# Mutating a minibinder against ribosomal protein uL22

How does a small protein grip a surface made of an exposed strand edge, neighboring helices and many positive charges? Backbone groups there need hydrogen-bond partners, while arginine and lysine offer both charged tips and greasy stems. This is the problem posed by our target, the bacterial large ribosomal subunit protein uL22.

Target sequence: MEAVAVARYVRMSPRKLRLVADEIRGYEVAEALDILKYTNKRAIEPIYKLIRSASANAQVKSEAVDTAKMYIKKILVDEGPILKRFRPRARGRAARIRKRTSHVTVVISD

Starting binder, 67 residues: GPESEFEREHRAELREAAEEYVEQERIRAQGRSPDVPIIFEFDDPELYALFERIVAEVEAEEEAKAQ

Folding the sequences together gives this model.
């Protein structure tokens, strides 16, 4: 069985999130959560929450499944919208600031 | 006043997201779980404020159609 969860508008670049995704792809859910829990990076929190959401979804679909022993089948990191903001400058000109966002999809499977 | 550049650039995508959000909340209100749960990670206050306004628009439009 498979369970899917999605996180949208994560304010982190796809490159940073892909580095984290690469560390956990293919691991059991319990192992992946342990790896993330002991990583000291801000990039892990959205992926940690997402895996827990996928685990909860799996439990809703199947009462008998041991979600801790399911594995990370896919983690897909897509580019989200680039947020363009203007900041005032001392000379009266606005400067553009670009903030990248990401969308992340997790698929877990038994 | 007039629609900001930020709003013009993001409105269509946020409208789709708002429709997904409203659908998920309707499913949960019925005591069900969405087939694919979506977490909205809005960390930008301006983006979040625009999203909330668009959610209100979607809700108002759906309420009007339910008559």
């Amino acid at each position: 069985m498979e369970a899917v969860a999605v996180a949208r508008y994560v304010r982190m670049s796809p490159r940073k999130l892909r580095l984290v995704a690469d560390e956990i792809r293919g691991y059991e859910v319990a192992e992946a959560l342990d790896i993330l829990k002991y990583t000291n990076k801000r990039a892990i929190e959205p992926i940690y929450k997402l895996i827990r959401s996928a685990s909860a979804n799996a439990q809703v679909k199947s009462e008998a499944v041991d979600t801790a022993k399911m594995y990370i089948k896919k983690i897909l990191v897509d580019e989200g919208p680039i947020l363009k903001r203007f900041r005032p400058r001392a000379r009266g000109r606005a400067a553009r600031i670009r903030k990248r966002t990401s969308h992340v999809t997790v698929v877990i499977s038994d | 006043g007039p629609e900001s550049e930020f709003e013009r650039e993001h409105r269509a995508e946020l409208r789709e997201a708002a429709e997904e959000y409203v659908e998920q909340e309707r499913i949960r209100a019925q005591g069900r779980s969405p087939d694919v749960p979506i977490i909205f990670e809005f960390d930008d206050p301006e983006l979040y404020a625009l999203f909330e306004r668009i959610v209100a628009e979607v809700e108002a439009e759906e309420e009007a159609k339910a008559q």

All structures here are models, and every verdict on whether binding rises, falls or holds comes from computation, not measurement. Each variant is compared with the parent sequence, the best design so far, which carries on unless explicitly replaced. Mutations are always in the binder.

## Ile39Phe

Ile39, in the binder's strand, makes backbone hydrogen bonds with target Val6 and Arg8 and rests on Leu50 and Ser53. What does a ring do here?

The score is essentially unchanged, so isoleucine stays. Phe39 keeps those contacts and adds target Lys49, while binder Pro37 loses target Asn57. Gain and loss may cancel.

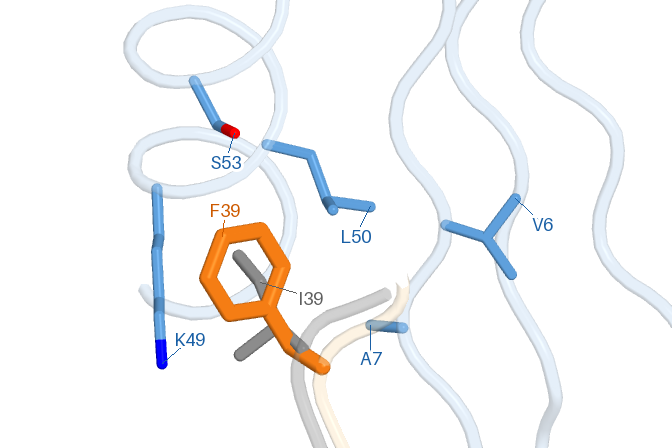
Ile39Phe near target Val6, Lys49, Leu50 and Ser53, with the old side chain gray, the new one orange and target residues blue. The close-ups each come from a single predicted structure, whose polar contacts are dashed; a bond that most other predictions lack is treated as absent in the text.

## Pro37Ile

Pro37, just before the strand, lies against target Ala5 and Asn57 and hydrogen-bonds through its backbone to Val6. Can isoleucine stand in?

The mutation is predicted to destabilize the complex, and no reliable pose emerges. Proline's rigidity may prepare the backbone for strand pairing.

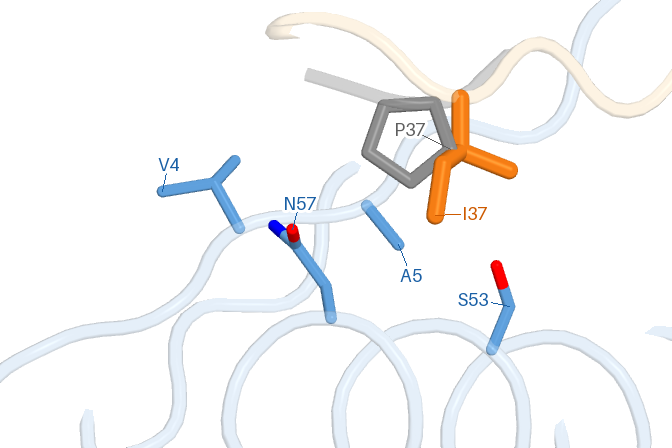
Pro37Ile laid onto the parent's pose, beside target Val4, Ala5, Ser53 and Asn57.

## Glu16Arg + Phe40Tyr

Glu16, in the first helix, has no steady target partner, while the strand's Phe40 lies on target Arg8 and Tyr9. How does this pair fare?

It is superior by the score and becomes the parent sequence. Tyr40 keeps the same partners, and Arg16 finds no steady one. The contacts do not explain the gain, and neither mutation can claim it alone.

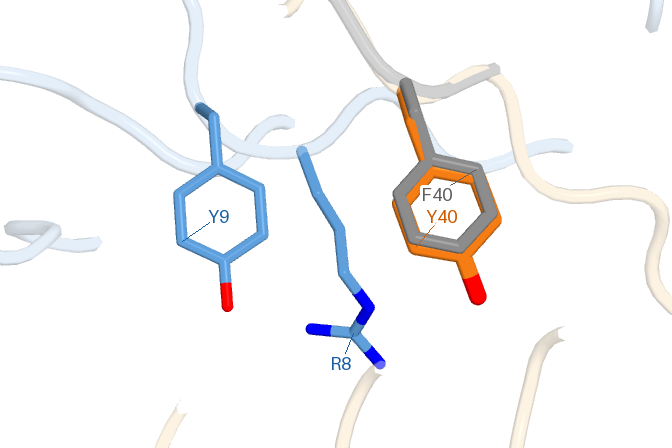
Phe40Tyr beside target Arg8 and Tyr9.

## Phe6Gln + Pro37Gln + Glu41Gln

Phe6, in the first helix, leans on target Arg85, and Pro37 on Ala5 and Asn57. Glu41, just past the strand, bonds to target Arg8 through its backbone, touches Val10 and forms a salt bridge with Lys49. Can glutamine serve at all three?

The variant is computed to be strongly unfavorable, with no dependable binding mode. Losing proline may contribute, but a ring and a charge disappear too.

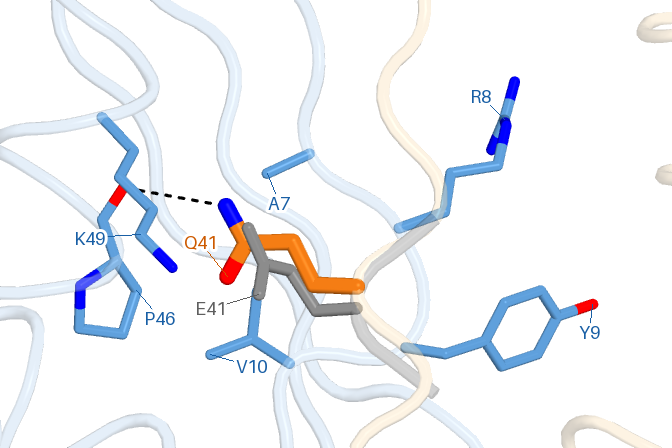
Glu41Gln near target Arg8, Val10, Pro46 and Lys49.

## Glu13Leu + Glu20Ser + Glu41Leu

In the first helix, Glu13 touches target Tyr9 and Pro81, and Glu20 pairs with Arg8. Glu41 pairs with target Lys49. What follows when all three turn neutral?

The complex is predicted to be greatly destabilized, and its pose is uncertain. Shedding so much negative charge plausibly hurts against a basic surface, though no single position can be blamed.

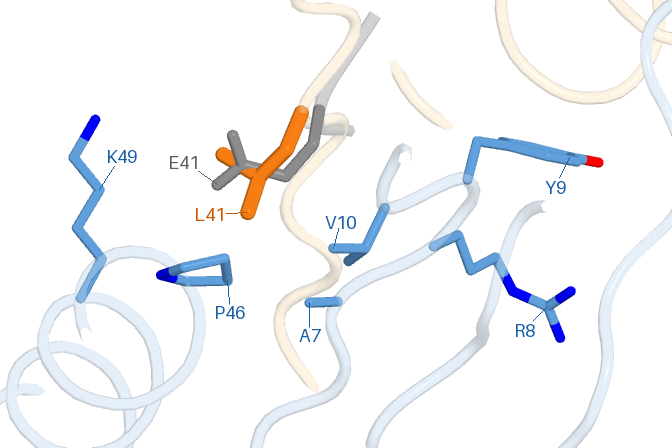
Glu41Leu near target Ala7, Val10, Pro46 and Lys49.

## Phe6Val

Phe6 rests on target Arg85. Is a smaller hydrophobic residue enough?

Valine is inferior by the score. It only grazes target Lys84, and binder Leu14 and Asp44 lose their packing on target Tyr9 and Leu83, although contacts form elsewhere. Valine probably lacks reach, and its branching suits helices poorly.

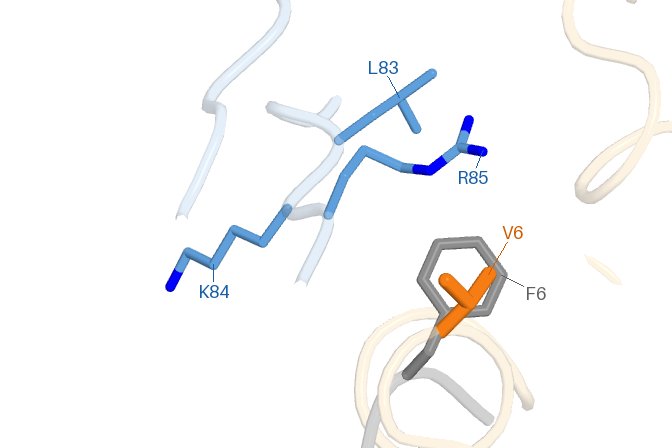
Phe6Val beside target Leu83, Lys84 and Arg85.

## Ile39Ala + Glu41Asp

Ile39 covers target Ser53, and Glu41 reaches Val10 and Lys49. Does the strand pairing tolerate shorter side chains?

The pair is computed to be highly unfavorable, leaving no trustworthy pose. Backbone hydrogen bonds may need side-chain packing around them to hold.

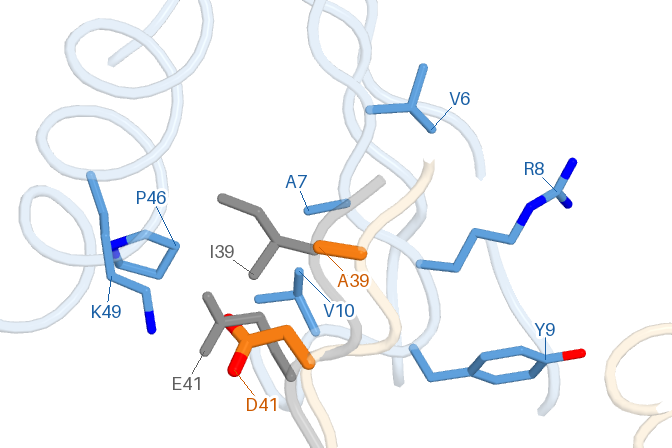
Ile39Ala + Glu41Asp near target Val6, Arg8, Val10 and Lys49.

## Ile39Leu + Glu41Phe

Ile39 again starts on target Ser53, and Glu41 on Val10 and Lys49. What if leucine and a ring replace them, giving up the salt bridge?

This variant is predicted to stabilize the complex and becomes the parent sequence. The backbone bonds persist, Leu39 adds target Lys49, and Phe41 nestles among target Ala7, Val10, Pro46 and Lys49. Filling that largely nonpolar hollow may outweigh the charge pair, though the two mutations are not separated.

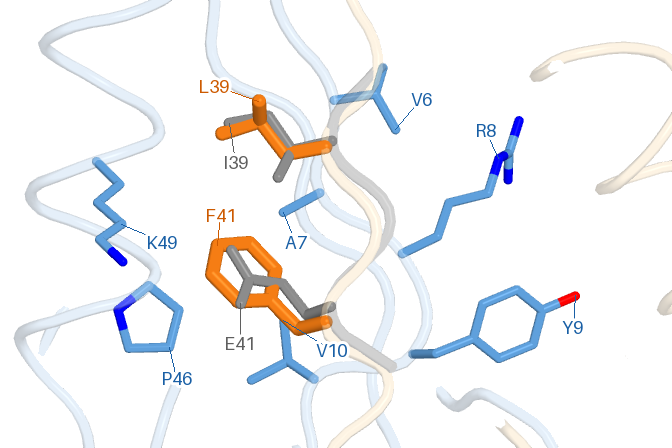
Ile39Leu + Glu41Phe among target Ala7, Val10, Pro46 and Lys49.

## Tyr40Gln

Tyr40 lies against target Arg8 and Tyr9. Can a polar chain do the ring's job?

The result is far inferior by the score. Gln40 merely brushes both partners, and binder Ile38 loses target Val6. A broad aromatic face, which phenylalanine also supplies, seems to be what matters.

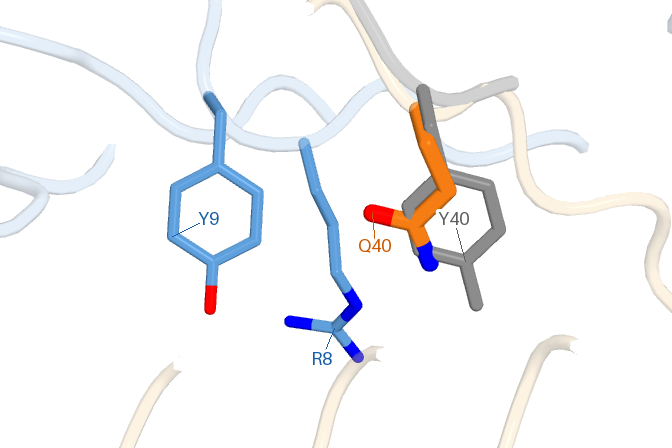
Tyr40Gln beside target Arg8 and Tyr9.

## Ile38Val

Ile38, in the strand, sits on target Val6 and Arg8. Does one methyl group matter?

Removing it is computed to be favorable, and Val38 joins the parent sequence. Its partners are the same, so the contacts give no reason. Valine may simply fit more easily while keeping the branching that strands favor.

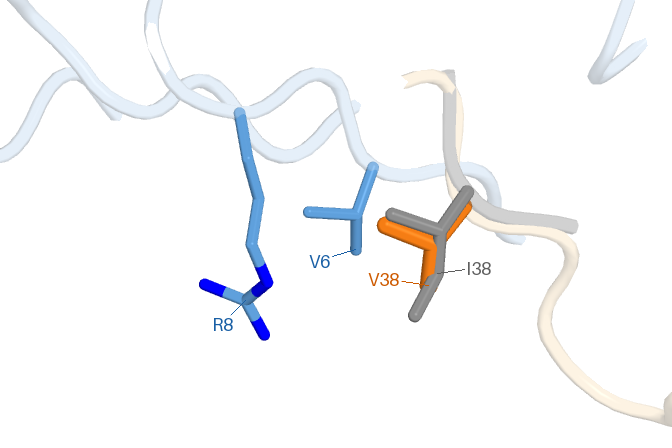
Ile38Val beside target Val6 and Arg8.

## Phe6Leu + Glu46Pro

Phe6 now only skims target Leu83 and Arg85, while Glu46, in the second helix, forms a salt bridge with Arg85. What do leucine and proline bring?

Together they are predicted to destabilize the complex. Leu6 grazes target Leu83, and binder Pro46 hardly reaches target Arg85. The missing salt bridge is a plausible cause.

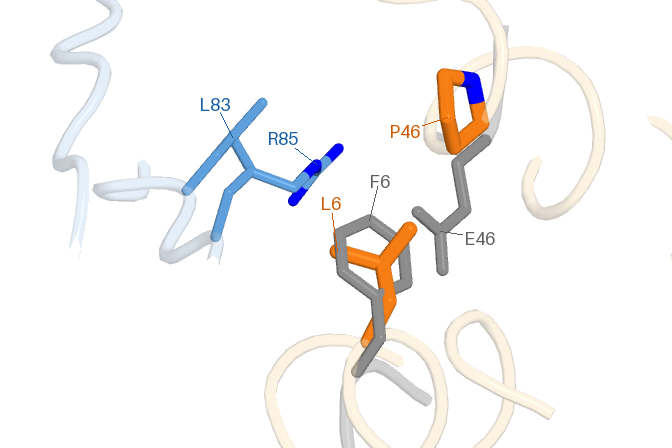
Phe6Leu + Glu46Pro near target Leu83 and Arg85.

## Glu9Gln + Pro37Tyr + Leu39Ala

Glu9, in the first helix, pairs with target Lys84. Pro37 meets target Ala5 and Asn57, and Leu39 meets Lys49 and Ser53. Can a new ring balance a lost charge and a shorter chain?

By the score the variant is much inferior, and it cannot be placed reliably. It echoes earlier losses involving Pro37 or alanine at 39, without isolating either.

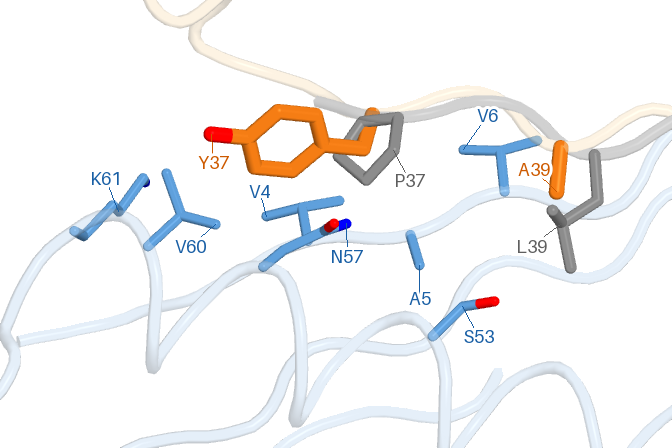
Pro37Tyr + Leu39Ala near target Ala5, Val6, Ser53 and Asn57.

## Glu13Ala + Leu47Ala

Glu13 touches target Tyr9 and Pro81 and hydrogen-bonds to His103. Leu47, in the second helix, contacts target Tyr9 and Leu83. Is alanine sufficient for both?

Strong destabilization is predicted. The alanines retain only glancing contacts, and binder Ala17 and Tyr40 also lose target Tyr9. The cluster around that tyrosine appears to loosen as a whole.

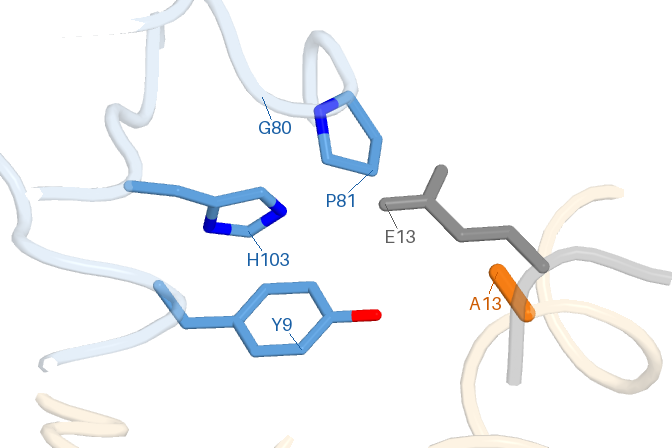
Glu13Ala near target Tyr9, Pro81 and His103.

## Leu14Glu + Phe42Met

Leu14, in the first helix, and Phe42, in the loop after the strand, both press on target Tyr9. How do an acid and a flexible chain compare?

They are computed to be very unfavorable. Met42 still meets target Tyr9, but Glu14 scarcely does, and binder Glu13 leaves Tyr9 and Pro81 for a salt bridge with target Arg8. A charge in this nonpolar cluster may be disruptive.

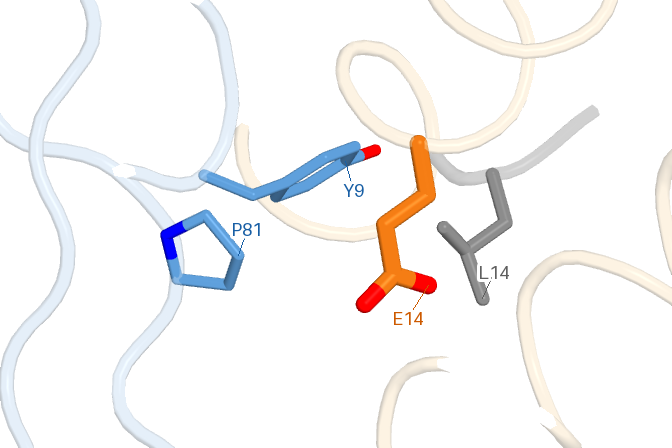
Leu14Glu near target Tyr9 and Pro81.

## Ala17Ser + Pro34Arg

Ala17, in the first helix, abuts target Tyr9, and Pro34, in a loop, brushes Asn57. What comes of making both polar?

The variant is markedly inferior by the score, although Ser17 adds a hydrogen bond to target Tyr9. Arg34 still only brushes Asn57, and binder Glu9 loses its salt bridge with target Lys84. Burying a hydroxyl or relaxing the loop could cost more than the bond repays.

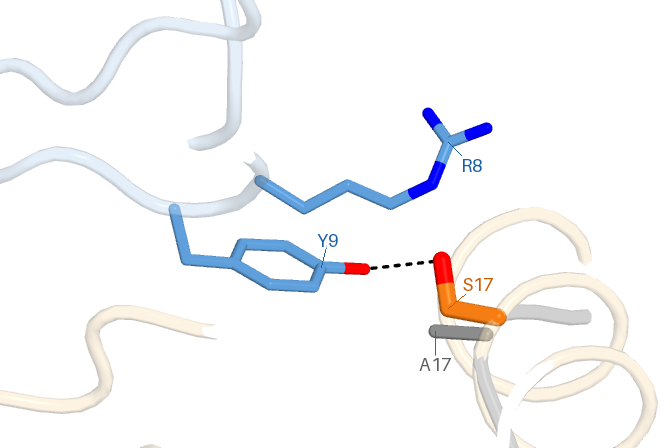
Ala17Ser beside target Arg8 and Tyr9.

## Phe6Met + His10Asn + Ala12Pro

In the first helix, Phe6 skims target Leu83 and Arg85, His10 skims Pro81, Ile82 and Leu83, and Ala12 has no steady partner. What does this trio do?

It is predicted to stabilize the complex and becomes the parent sequence. Met6 settles on target Phe86, as do binder Glu5 and Glu9, and Asn10 hydrogen-bonds to the backbone of target Lys84. Pro12 has no steady contact but may reshape the helix. Some contacts are lost, including binder Leu14 with target Tyr9, and the credit cannot be divided.

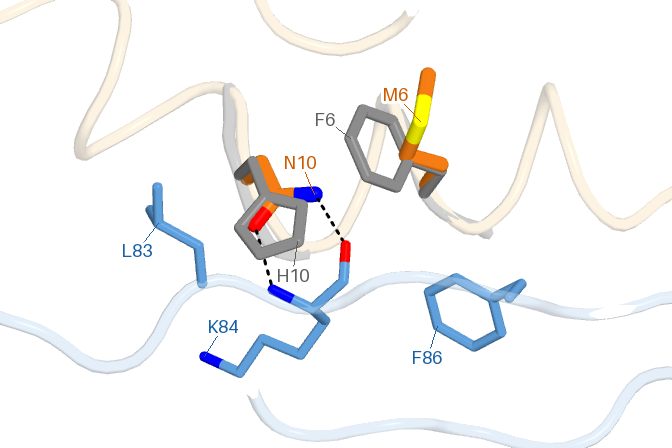
His10Asn + Phe6Met near target Leu83, Lys84 and Phe86, with the old binder laid onto the new pose.

## Glu9Arg + Ala17Glu

Glu9 now lies on target Lys84 and Phe86 and pairs with Arg96, while Ala17 abuts Tyr9. Can one reverse its charge as the other gains one?

The combination is computed to be severely unfavorable, and no clear pose results. Arg9 would face positive charges, and Glu17 might crowd target Tyr9.

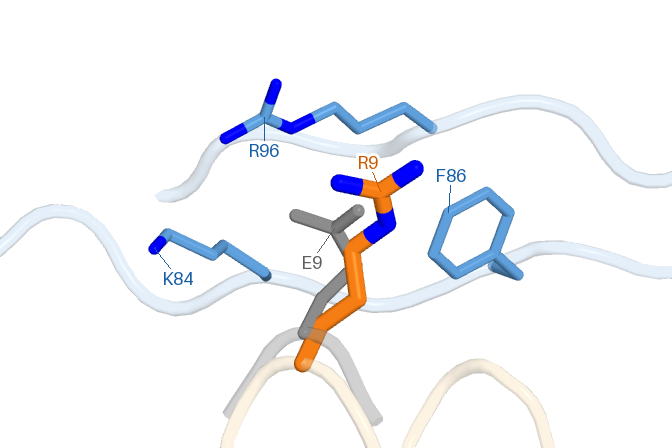
Glu9Arg near target Lys84, Phe86 and Arg96.

## Glu20Asp + Glu46Met

Glu20 packs along target Arg8 and pairs with its charge, and Glu46 pairs with Arg85. What happens when one is shortened and the other neutralized?

The score ranks this variant as inferior. Asp20 keeps its salt bridge but loses the packing, and Met46 barely reaches target Arg85. As with proline at 46, the lost charge pair may contribute.

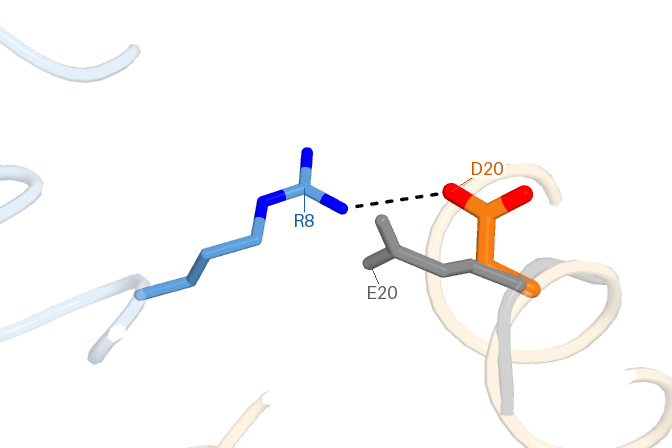
Glu20Asp beside target Arg8.

## Val38Leu + Phe41Arg

Val38 rests on target Val6 and Arg8, and Phe41 lies among Ala7, Val10, Pro46 and Lys49. How do longer side chains fare?

They are predicted to destabilize the complex sharply. Leu38 loses target Arg8. Arg41 gains a salt bridge with target Glu45, but leaves Ala7 and sits near the like charge of Lys49. Repulsion and poorer packing may both count.

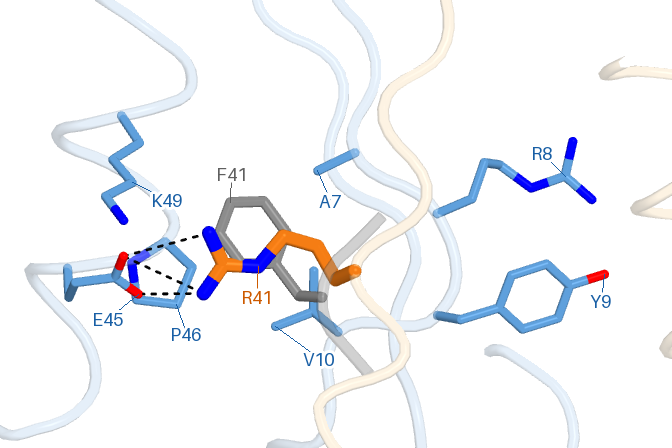
Phe41Arg near target Ala7, Val10, Glu45, Pro46 and Lys49.

## What uL22 wants from a binder

The best design carries Phe6Met + His10Asn + Ala12Pro + Glu16Arg + Ile38Val + Ile39Leu + Phe40Tyr + Glu41Phe. It is far superior to the start by the score, with a confidently modelled interface.

Final sequence: GPESEMERENRPELRRAAEEYVEQERIRAQGRSPDVPVLYFFDDPELYALFERIVAEVEAEEEAKAQ

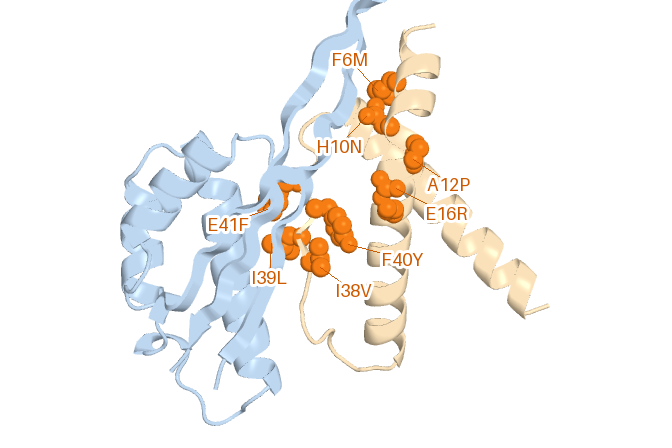
The final complex, with the target pale blue, the binder pale orange and side chains that differ from the start as orange spheres.

The predictions favor a binder strand paired with target Val6 and Arg8, entered through Pro37. They prefer compact valine at 38, a substantial hydrophobic residue at 39, an aromatic ring at 40 against target Arg8 and Tyr9, and phenylalanine at 41 over target Ala7, Val10 and Pro46.

Other preferences rest on combined mutations and are less certain. Binder Glu13, Leu14, Ala17, Phe42 and Leu47 suit the region around target Tyr9 and Leu83, while Met6 and Asn10 engage target Phe86 and Lys84. Glutamates at 9, 20 and 46 meet target Arg96, Arg8 and Arg85.

The predictions argue against replacing Pro37, removing the ring at 40, trimming packing residues to alanine, and placing positive charge beside the target's own. A new hydrogen bond or salt bridge does not by itself ensure better predicted binding.